# Side-chain changes in a minibinder for a PadR family regulator

The target was a PadR family transcriptional regulator from Candidatus Edwardsbacteria, possibly a single domain of it.

Target sequence: MSPRSSDTERLHAPVGCDCHSRRIPRFVVPSLLLLLKVKPGYGYELMQRIDEMGLFNGPADPAAVYRTLRKLESNKLVQSAWDTQNKGPARRCYRITAAGQKSLKTWRSLIAERKKSLEQLLRMFDEG

Starting binder: QDYAKEDPDAYEFFEFMAAYYKRKKPGISLKEFVLSTINKDPELKKEFPENWEKMLDYIVEENQ

Predicted starting complex, target first:
């Protein structure tokens, strides 16, 4: 009765994780949560801020960012409210929730494990 | 017409597209850019109200 990697099987992927994919766009979830941990923001500002992080091959897809924000709110990892400022039409302001901050910690662990796996693979390329 | 109150999520999506368009200047019109994005993502289109094309036209005009 040896547990086969059972500890790794208990590490549940957070909302929006695709642990089978190595495509960079799947990092939109932790990127948005990190940006919102720093400060609340409007959706259109988050488009600019995510591009400025420099983590993607090319600019972030606005449809992907939008769908990700809606998914995060549906799962209560962020929340939003209309912000009626002293200019133009009201805009939706997003902020991270306590559940979102917990999800971000899980994301950090998943990213750290992926980094270790990639480093091991690179060492195998350097066998010798 | 107060599109932002009628369907805030669809309105925000079109605002996202307009903001991105201004930054990236993809060489086609804003309307063409948004339509091509929607046509490539049928699940996104299902979440829009019936009058989404009028909403898009309104946003395109405001960004000219």
């Amino acid at each position: 009765m040896s547990p086969r990697s059972s500890d790794t099987e208990r590490l549940h992927a957070p909302v929006g994780c695709d642990c089978h994919s190595r495509r960079i766009p799947r990092f939109v979830v932790p990127s948005l949560l990190l940006l919102l941990k720093v400060k609340p923001g409007y959706g259109y500002e988050l488009m600019q801020r995510i591009d400025e992080m420099g983590l993607f091959n090319g600019p972030a897809d606005p449809a992907a960012v939008y769908r990700t924000l809606r998914k995060l709110e549906s799962n209560k990892l962020v929340q939003s409210a209309w912000d009626t400022q002293n200019k133009g039409p009201a805009r939706r302001c997003y902020r991270i929730t306590a559940a979102g901050q917990k999800s971000l910690k899980t994301w950090r662990s998943l990213i750290a494990e992926r980094k270790k796996s990639l480093e091991q693979l690179l060492r195998m390329f350097d066998e010798g | 017409q107060d599109y932002a109150k009628e369907d805030p999520d669809a309105y925000e999506f079109f605002e996202f597209m307009a903001a991105y368009y201004k930054r990236k200047k993809p060489g086609i019109s804003l309307k063409e850019f948004v339509l091509s994005t929607i046509n490539k993502d049928p699940e996104l289109k299902k979440e829009f109200p019936e009058n989404w094309e009028k909403m898009l036209d309104y946003i395109v005009e405001e960004n000219q």

All structures and binding outcomes described here were predicted by computation, and none was measured in an assay.

## Helix 2 and its flanking positions

Trial 1 introduced Glu12Ser/Phe13Glu into the starting binder, the initial baseline. In helix 2, Glu12 had formed a salt bridge with the target's Arg92 and a hydrogen bond with its Tyr94, while Phe13 lay against its Ala63 and Tyr66. Predicted binding was much weaker, and the variant could not be placed reliably. Serine was probably too short for the polar partners, and glutamate poorly suited to a hydrophobic patch.

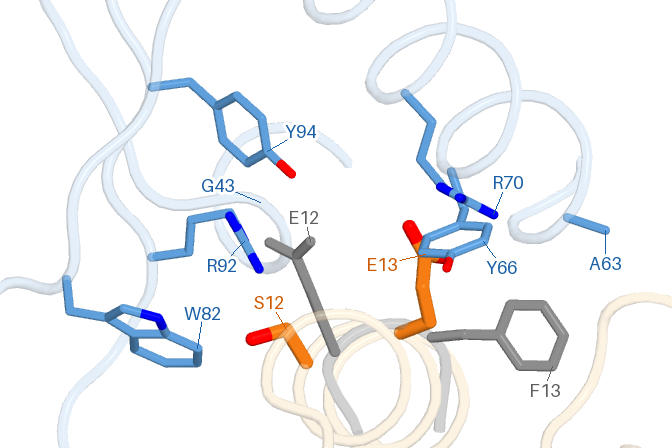
Glu12Ser/Phe13Glu laid onto the earlier pose near target Ala63, Tyr66, Arg92 and Tyr94, with old side chains gray, new ones orange and target residues blue. Each close-up shows one of several predicted models, with close polar atoms joined by dashes; some don't hold up in repeat predictions, and the text doesn't count them.

Trial 2, Glu12Trp/Lys24Phe, replaced the same glutamate and a helix 2 lysine that had paired with target Asp51 and touched Pro59. The changes were expected to hurt, and no dependable binding mode emerged. Neither aromatic residue could form a salt bridge, a possible cause.

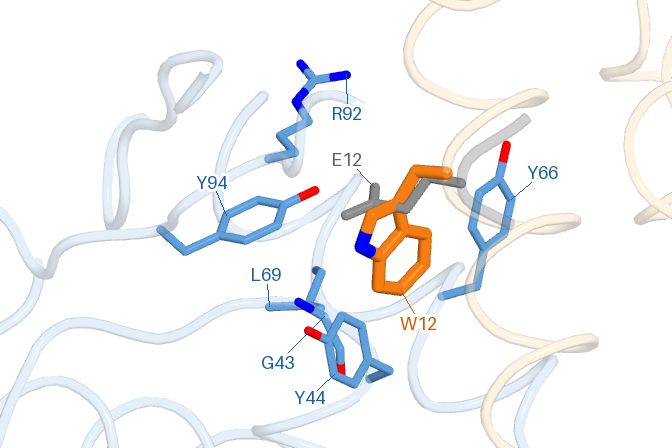
Glu12Trp near target Tyr66, Arg92 and Tyr94.

Trial 3 combined Tyr3Phe/Lys24Glu. Tyr3, in helix 1, had no persistent target contact, whereas Lys24 had its bridge to target Asp51. The pair was predicted to be harmless but was not kept. Glu24 still touched target Pro59 despite sitting near the like charge of Asp51, suggesting that this bridge was dispensable.

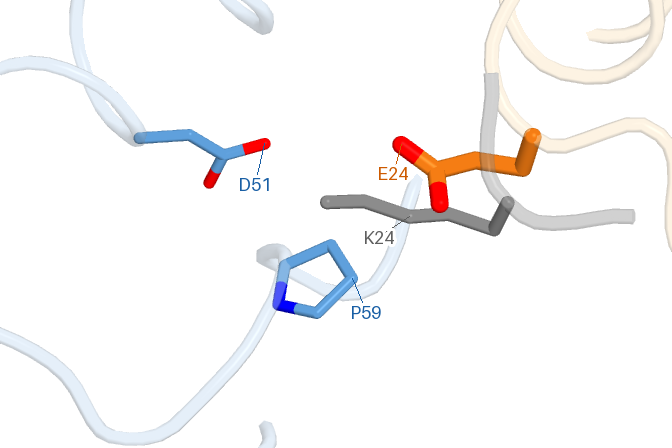
Lys24Glu beside target Asp51 and Pro59.

In trial 4, Glu15Asp/Tyr20Phe altered a helix 2 glutamate paired with target Arg91 and a tyrosine resting on target Met47, Pro59 and Pro62. Predicted binding was weaker, with an uncertain pose. The shorter acid may have reached Arg91 poorly, or the tyrosine hydroxyl may have mattered.

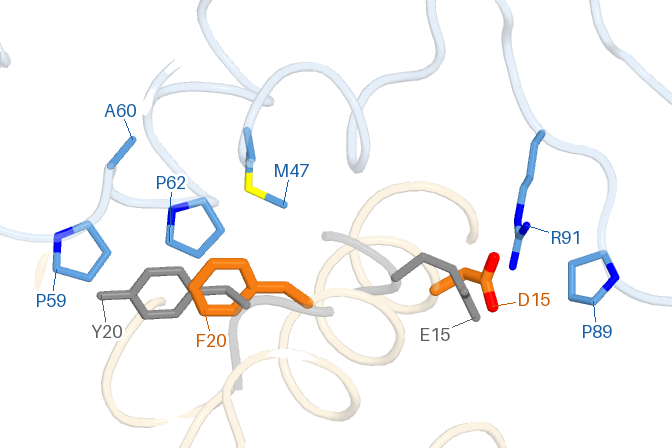
Glu15Asp/Tyr20Phe near target Met47, Pro59, Pro62 and Arg91.

Trial 5 tested Asp9Trp/Thr37Glu. Asp9, early in helix 2, had formed salt bridges with target Arg70 and Arg92, while Thr37 in helix 3 only grazed target Ala63. The pair was predicted to be harmful and gave no trustworthy pose. A bulky indole may have fitted badly between the arginines, although Glu37 could also have contributed.

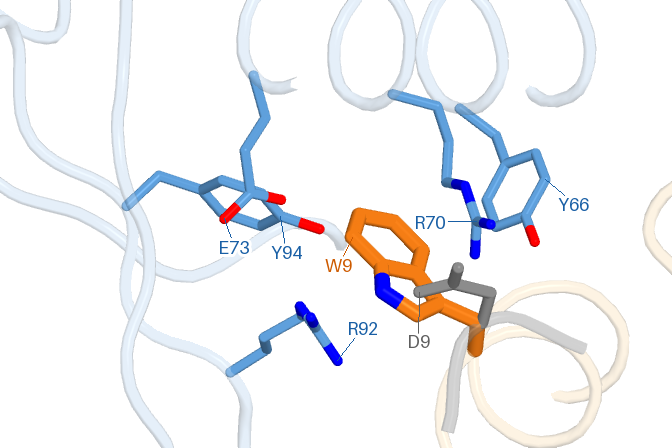
Asp9Trp near target Tyr66, Arg70 and Arg92.

## The pocket around binder position 16

Trial 6 made Pro8Gln/Phe16Leu in helix 2. Pro8 had touched target Trp82, and Phe16 had occupied a pocket lined by target Gly43, Met47, Tyr66 and Leu69. Predicted binding was about the same, so the baseline stood. Gln8 kept the Trp82 contact, and Leu16 exchanged Leu69 for target Tyr44. The pocket apparently did not require a ring.

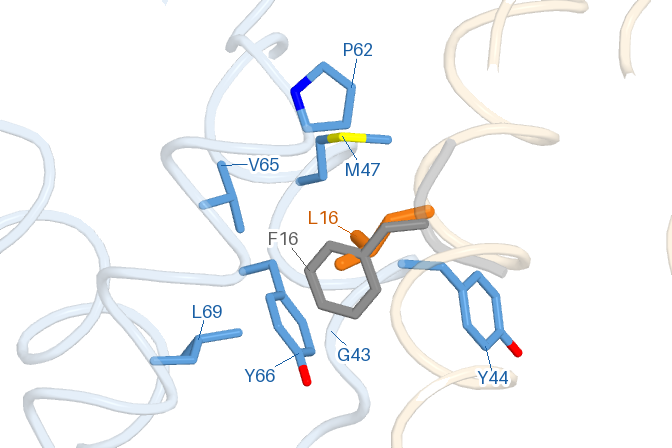
Phe16Leu among target Gly43, Tyr44, Met47, Tyr66 and Leu69.

Trial 7, Ala10Ser/Phe16Tyr, changed the same pocket residue and an alanine that brushed target Tyr66. The modelled interface was no better or worse, and neither change was kept. Tyr16 hydrogen-bonded to the backbone of target Pro62, but binder Glu12 lost its bonds to Arg92 and Tyr94, perhaps cancelling the gain.

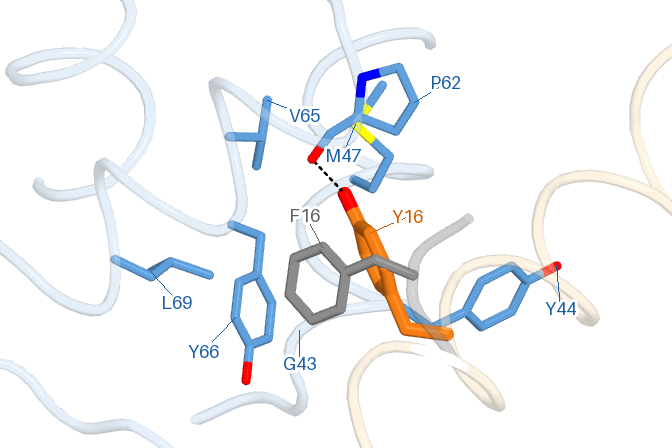
Phe16Tyr among target Tyr44, Met47, Pro62 and Tyr66.

Trial 8 paired Asp9Asn/Phe16Met, replacing the partner of target Arg70 and Arg92 and the ring in the pocket. Predicted binding was stronger, and this variant became the baseline. Asn9 hydrogen-bonded to Arg92 and kept a backbone-mediated bond with target Tyr66. Met16 contacted target Gly43, Tyr44, Met47, Val65 and Tyr66. Flexible methionine may have followed the pocket's shape more closely, but its effect could not be separated from that of Asn9.

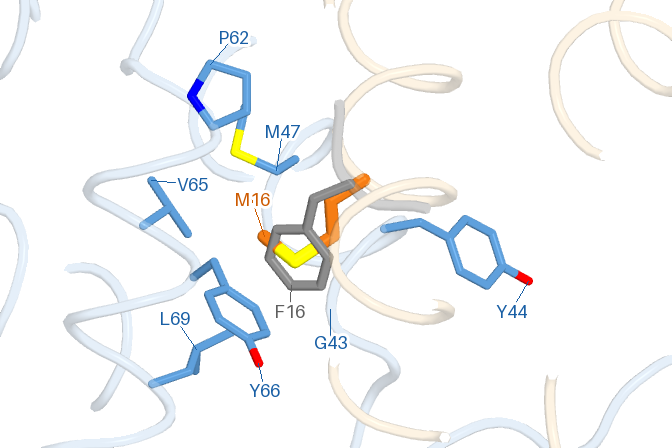
Phe16Met among target Gly43, Tyr44, Met47, Val65 and Tyr66.

## The edges near target Pro59 and Arg67

Trial 9 introduced Lys24His/Leu44Ile. In the new baseline, Lys24 touched target Pro59 but no longer paired with Asp51, and Leu44 in helix 4 only skimmed target Ala63 and Arg67. The modelled interface improved, and both changes were carried forward. His24 stayed on Pro59, Ile44 settled against target Tyr66 and Arg67, and binder Glu47 regained a salt bridge with target Arg70. Isoleucine's branching may have seated helix 4 better, though histidine could share the credit.

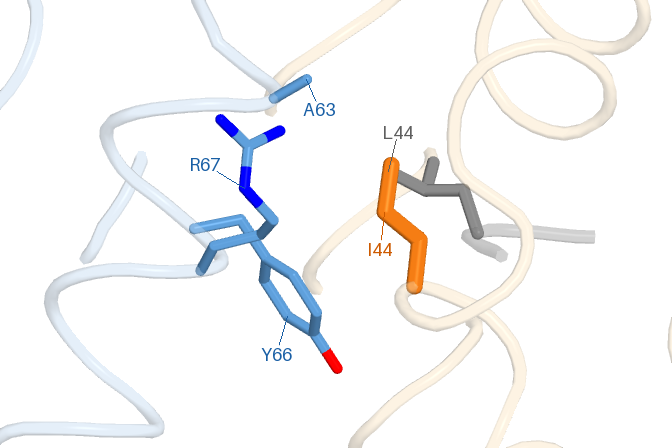
Leu44Ile beside target Ala63, Tyr66 and Arg67.

In trial 10, Asp41Asn/Glu47Gln neutralized a loop aspartate paired with target Arg67 and a helix 4 glutamate paired with target Arg70. The changes were predicted to be harmless and were not retained. Asn41 hydrogen-bonded to Arg67, while Gln47 made only glancing contact with target Tyr66. Neither charge appeared essential.

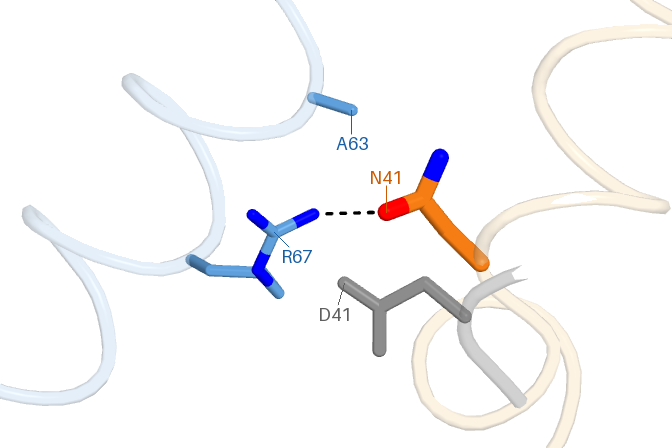
Asp41Asn near target Ala63 and Arg67.

Trial 11 applied Arg23Tyr/His24Tyr late in helix 2, where Arg23 grazed target Gln48 and His24 rested on target Pro59. Predicted binding hardly moved, leaving the baseline in place. Tyr23 found no lasting partner and Tyr24 kept the proline contact, so the larger rings seemed to add little.

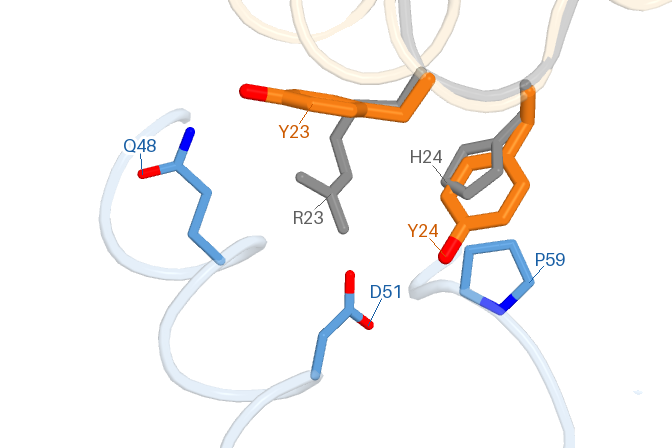
Arg23Tyr/His24Tyr near target Gln48, Asp51 and Pro59.

Trial 12, Ala19Ile/Asp41Glu, enlarged a helix 2 alanine that lightly touched target Met47 and the loop acid paired with target Arg67. The pair was expected neither to help nor to hurt, and was dropped. Ile19 reached target Tyr44, and Glu41 kept the salt bridge while touching target Ala63. Binder Glu47 lost its bridge to Arg70, possibly offsetting these additions.

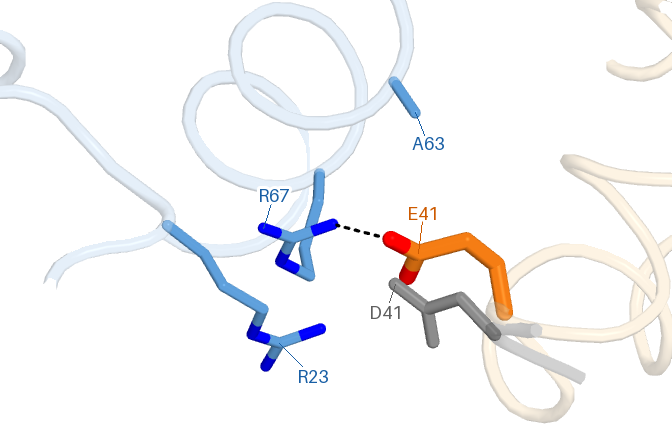
Asp41Glu near target Ala63 and Arg67.

## The target's strands and the binder's loops

Trial 13 tested Glu12Tyr/Glu15Lys. Binder Glu12 had bonded to Arg92 and Tyr94, and Glu15 to Arg91, all in the target's strands. The modelled interface deteriorated sharply. The binder shifted, leaving Tyr12 against target Tyr44 and Lys15 without a steady partner, and contacts with target Trp82 and Pro89 disappeared. Removing both acids and presenting a positive charge to an arginine-rich surface probably dislodged this end of the interface.

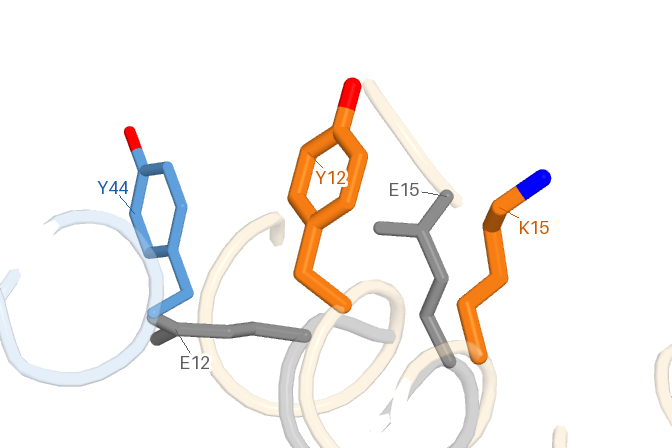
Glu12Tyr/Glu15Lys near target Tyr44, with the old binder laid onto the new pose.

Trial 14 made His24Glu/Pro49Gly. His24 had touched target Pro59, while Pro49, in a binder loop, had no persistent target contact. The changes were expected to help, and the variant became the baseline. Glu24 still touched Pro59 and Gly49 gained no partner, so the contacts did not explain the result.

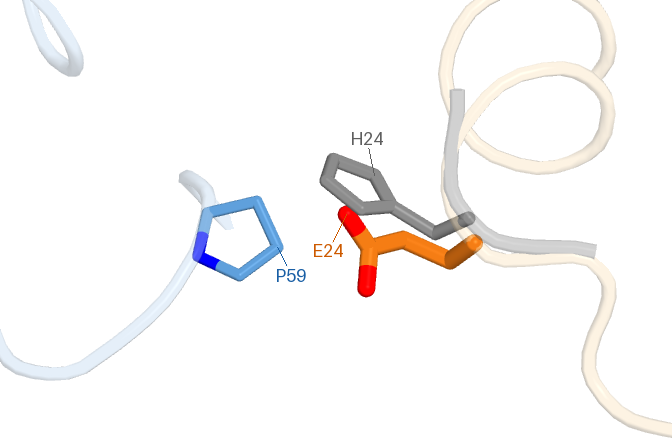
His24Glu beside target Pro59.

Trial 15, Glu24His/Asp41Asn, restored histidine beside target Pro59 and replaced the aspartate paired with target Arg67. Predicted binding was stronger, and both changes joined Gly49 in the baseline. His24 now hydrogen-bonded to target Asp51, while Asn41 hydrogen-bonded to Arg67 and touched target Ala63. Binder Glu47 also gained a hydrogen bond to target Tyr66. Because each residue had appeared earlier without the same benefit, and histidine had just been removed in a favorable trial, their value probably depended on context.

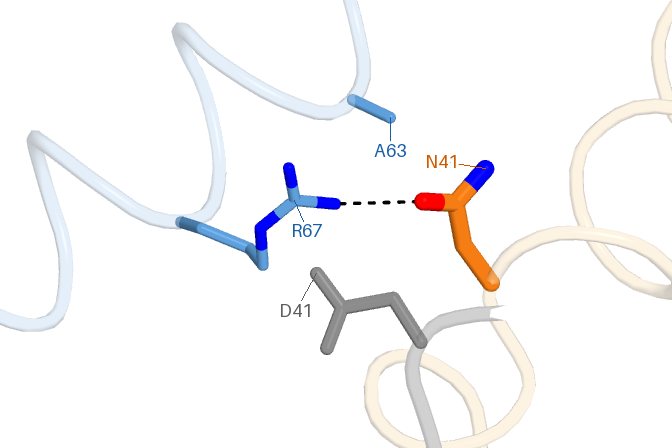
Asp41Asn beside target Ala63 and Arg67.

## The patch at target Ala63 and Tyr66

Trial 16 introduced Phe13Trp/His24Ser. Phe13 had covered target Ala63 and Tyr66, and His24 had engaged target Asp51 and Pro59. The pair was predicted to be harmful and was discarded. Trp13 extended to target Pro62, but Ser24 lost the hydrogen bond and scarcely reached Pro59. Serine may have been too small, or the indole may have nudged the helix, since binder Ala19 and Arg23 lost their contacts with target Tyr44 and Gln48.

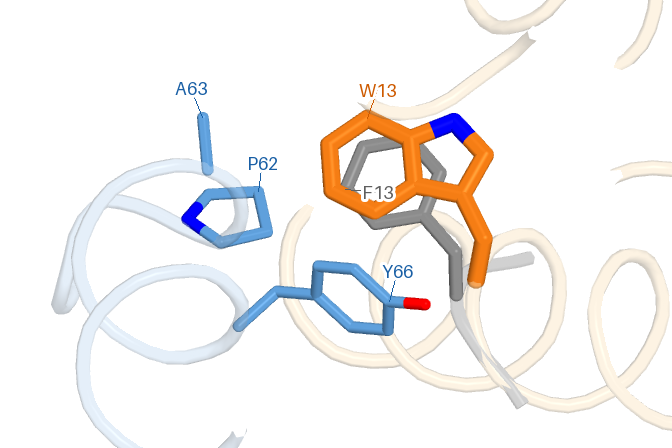
Phe13Trp against target Pro62, Ala63 and Tyr66.

Trial 17, Phe13Glu/Ala19Pro, changed the same phenylalanine and an alanine that touched target Tyr44. Predicted binding was far weaker. Glu13 kept only Tyr66, Pro19 touched target Tyr44 and Gln48, and binder Ile44 came away from target Tyr66 and Arg67. A charge on the hydrophobic patch was probably costly, as in trial 1, and proline may also have distorted helix 2.

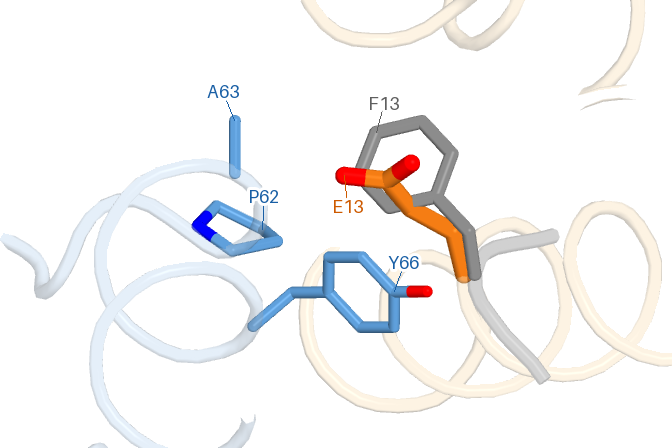
Phe13Glu near target Pro62, Ala63 and Tyr66.

## What the target favors

The best design came from trial 15 and carried Asp9Asn/Phe16Met/Lys24His/Asp41Asn/Leu44Ile/Pro49Gly. Its predicted binding was much stronger than that of the starting binder, and its interface was modelled with confidence.

Final binder: QDYAKEDPNAYEFFEMMAAYYKRHKPGISLKEFVLSTINKNPEIKKEFGENWEKMLDYIVEENQ

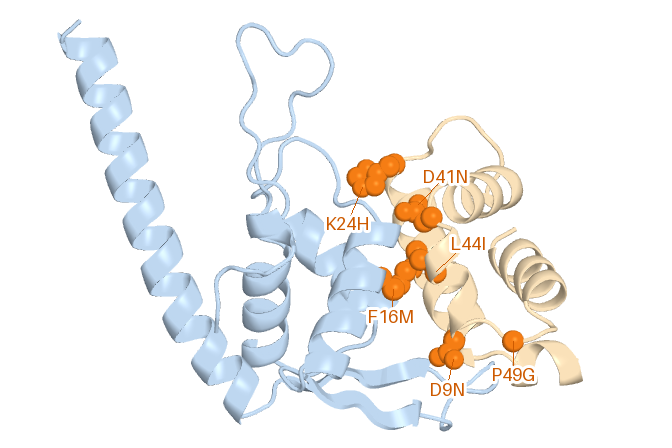
The final complex, with the target pale blue, the binder pale orange and side chains that differ from the start shown as orange spheres.

The predictions favored a hydrophobic face on binder helix 2: phenylalanine at 13 over target Ala63 and Tyr66, methionine at 16 in the neighboring pocket, and tyrosine at 20 over target Met47, Pro59 and Pro62. Leucine and tyrosine were tolerated at 16. Isoleucine at 44 extended this face to target Arg67. Alongside it, the predictions favored glutamates at 12 and 15, facing target Arg92, Tyr94 and Arg91.

Charge mattered less at the edges. Asparagines at binder positions 9 and 41 could hydrogen-bond to target arginines, and position 24 accepted several side chains that reached target Pro59, with histidine also able to bond to Asp51.

The predictions argued against replacing binder Glu12 or Glu15, placing an acid at 13, using tryptophan at 9 or 13, or putting proline within helix 2 at 19. Because changes were always made in pairs, each of these preferences remained an inference.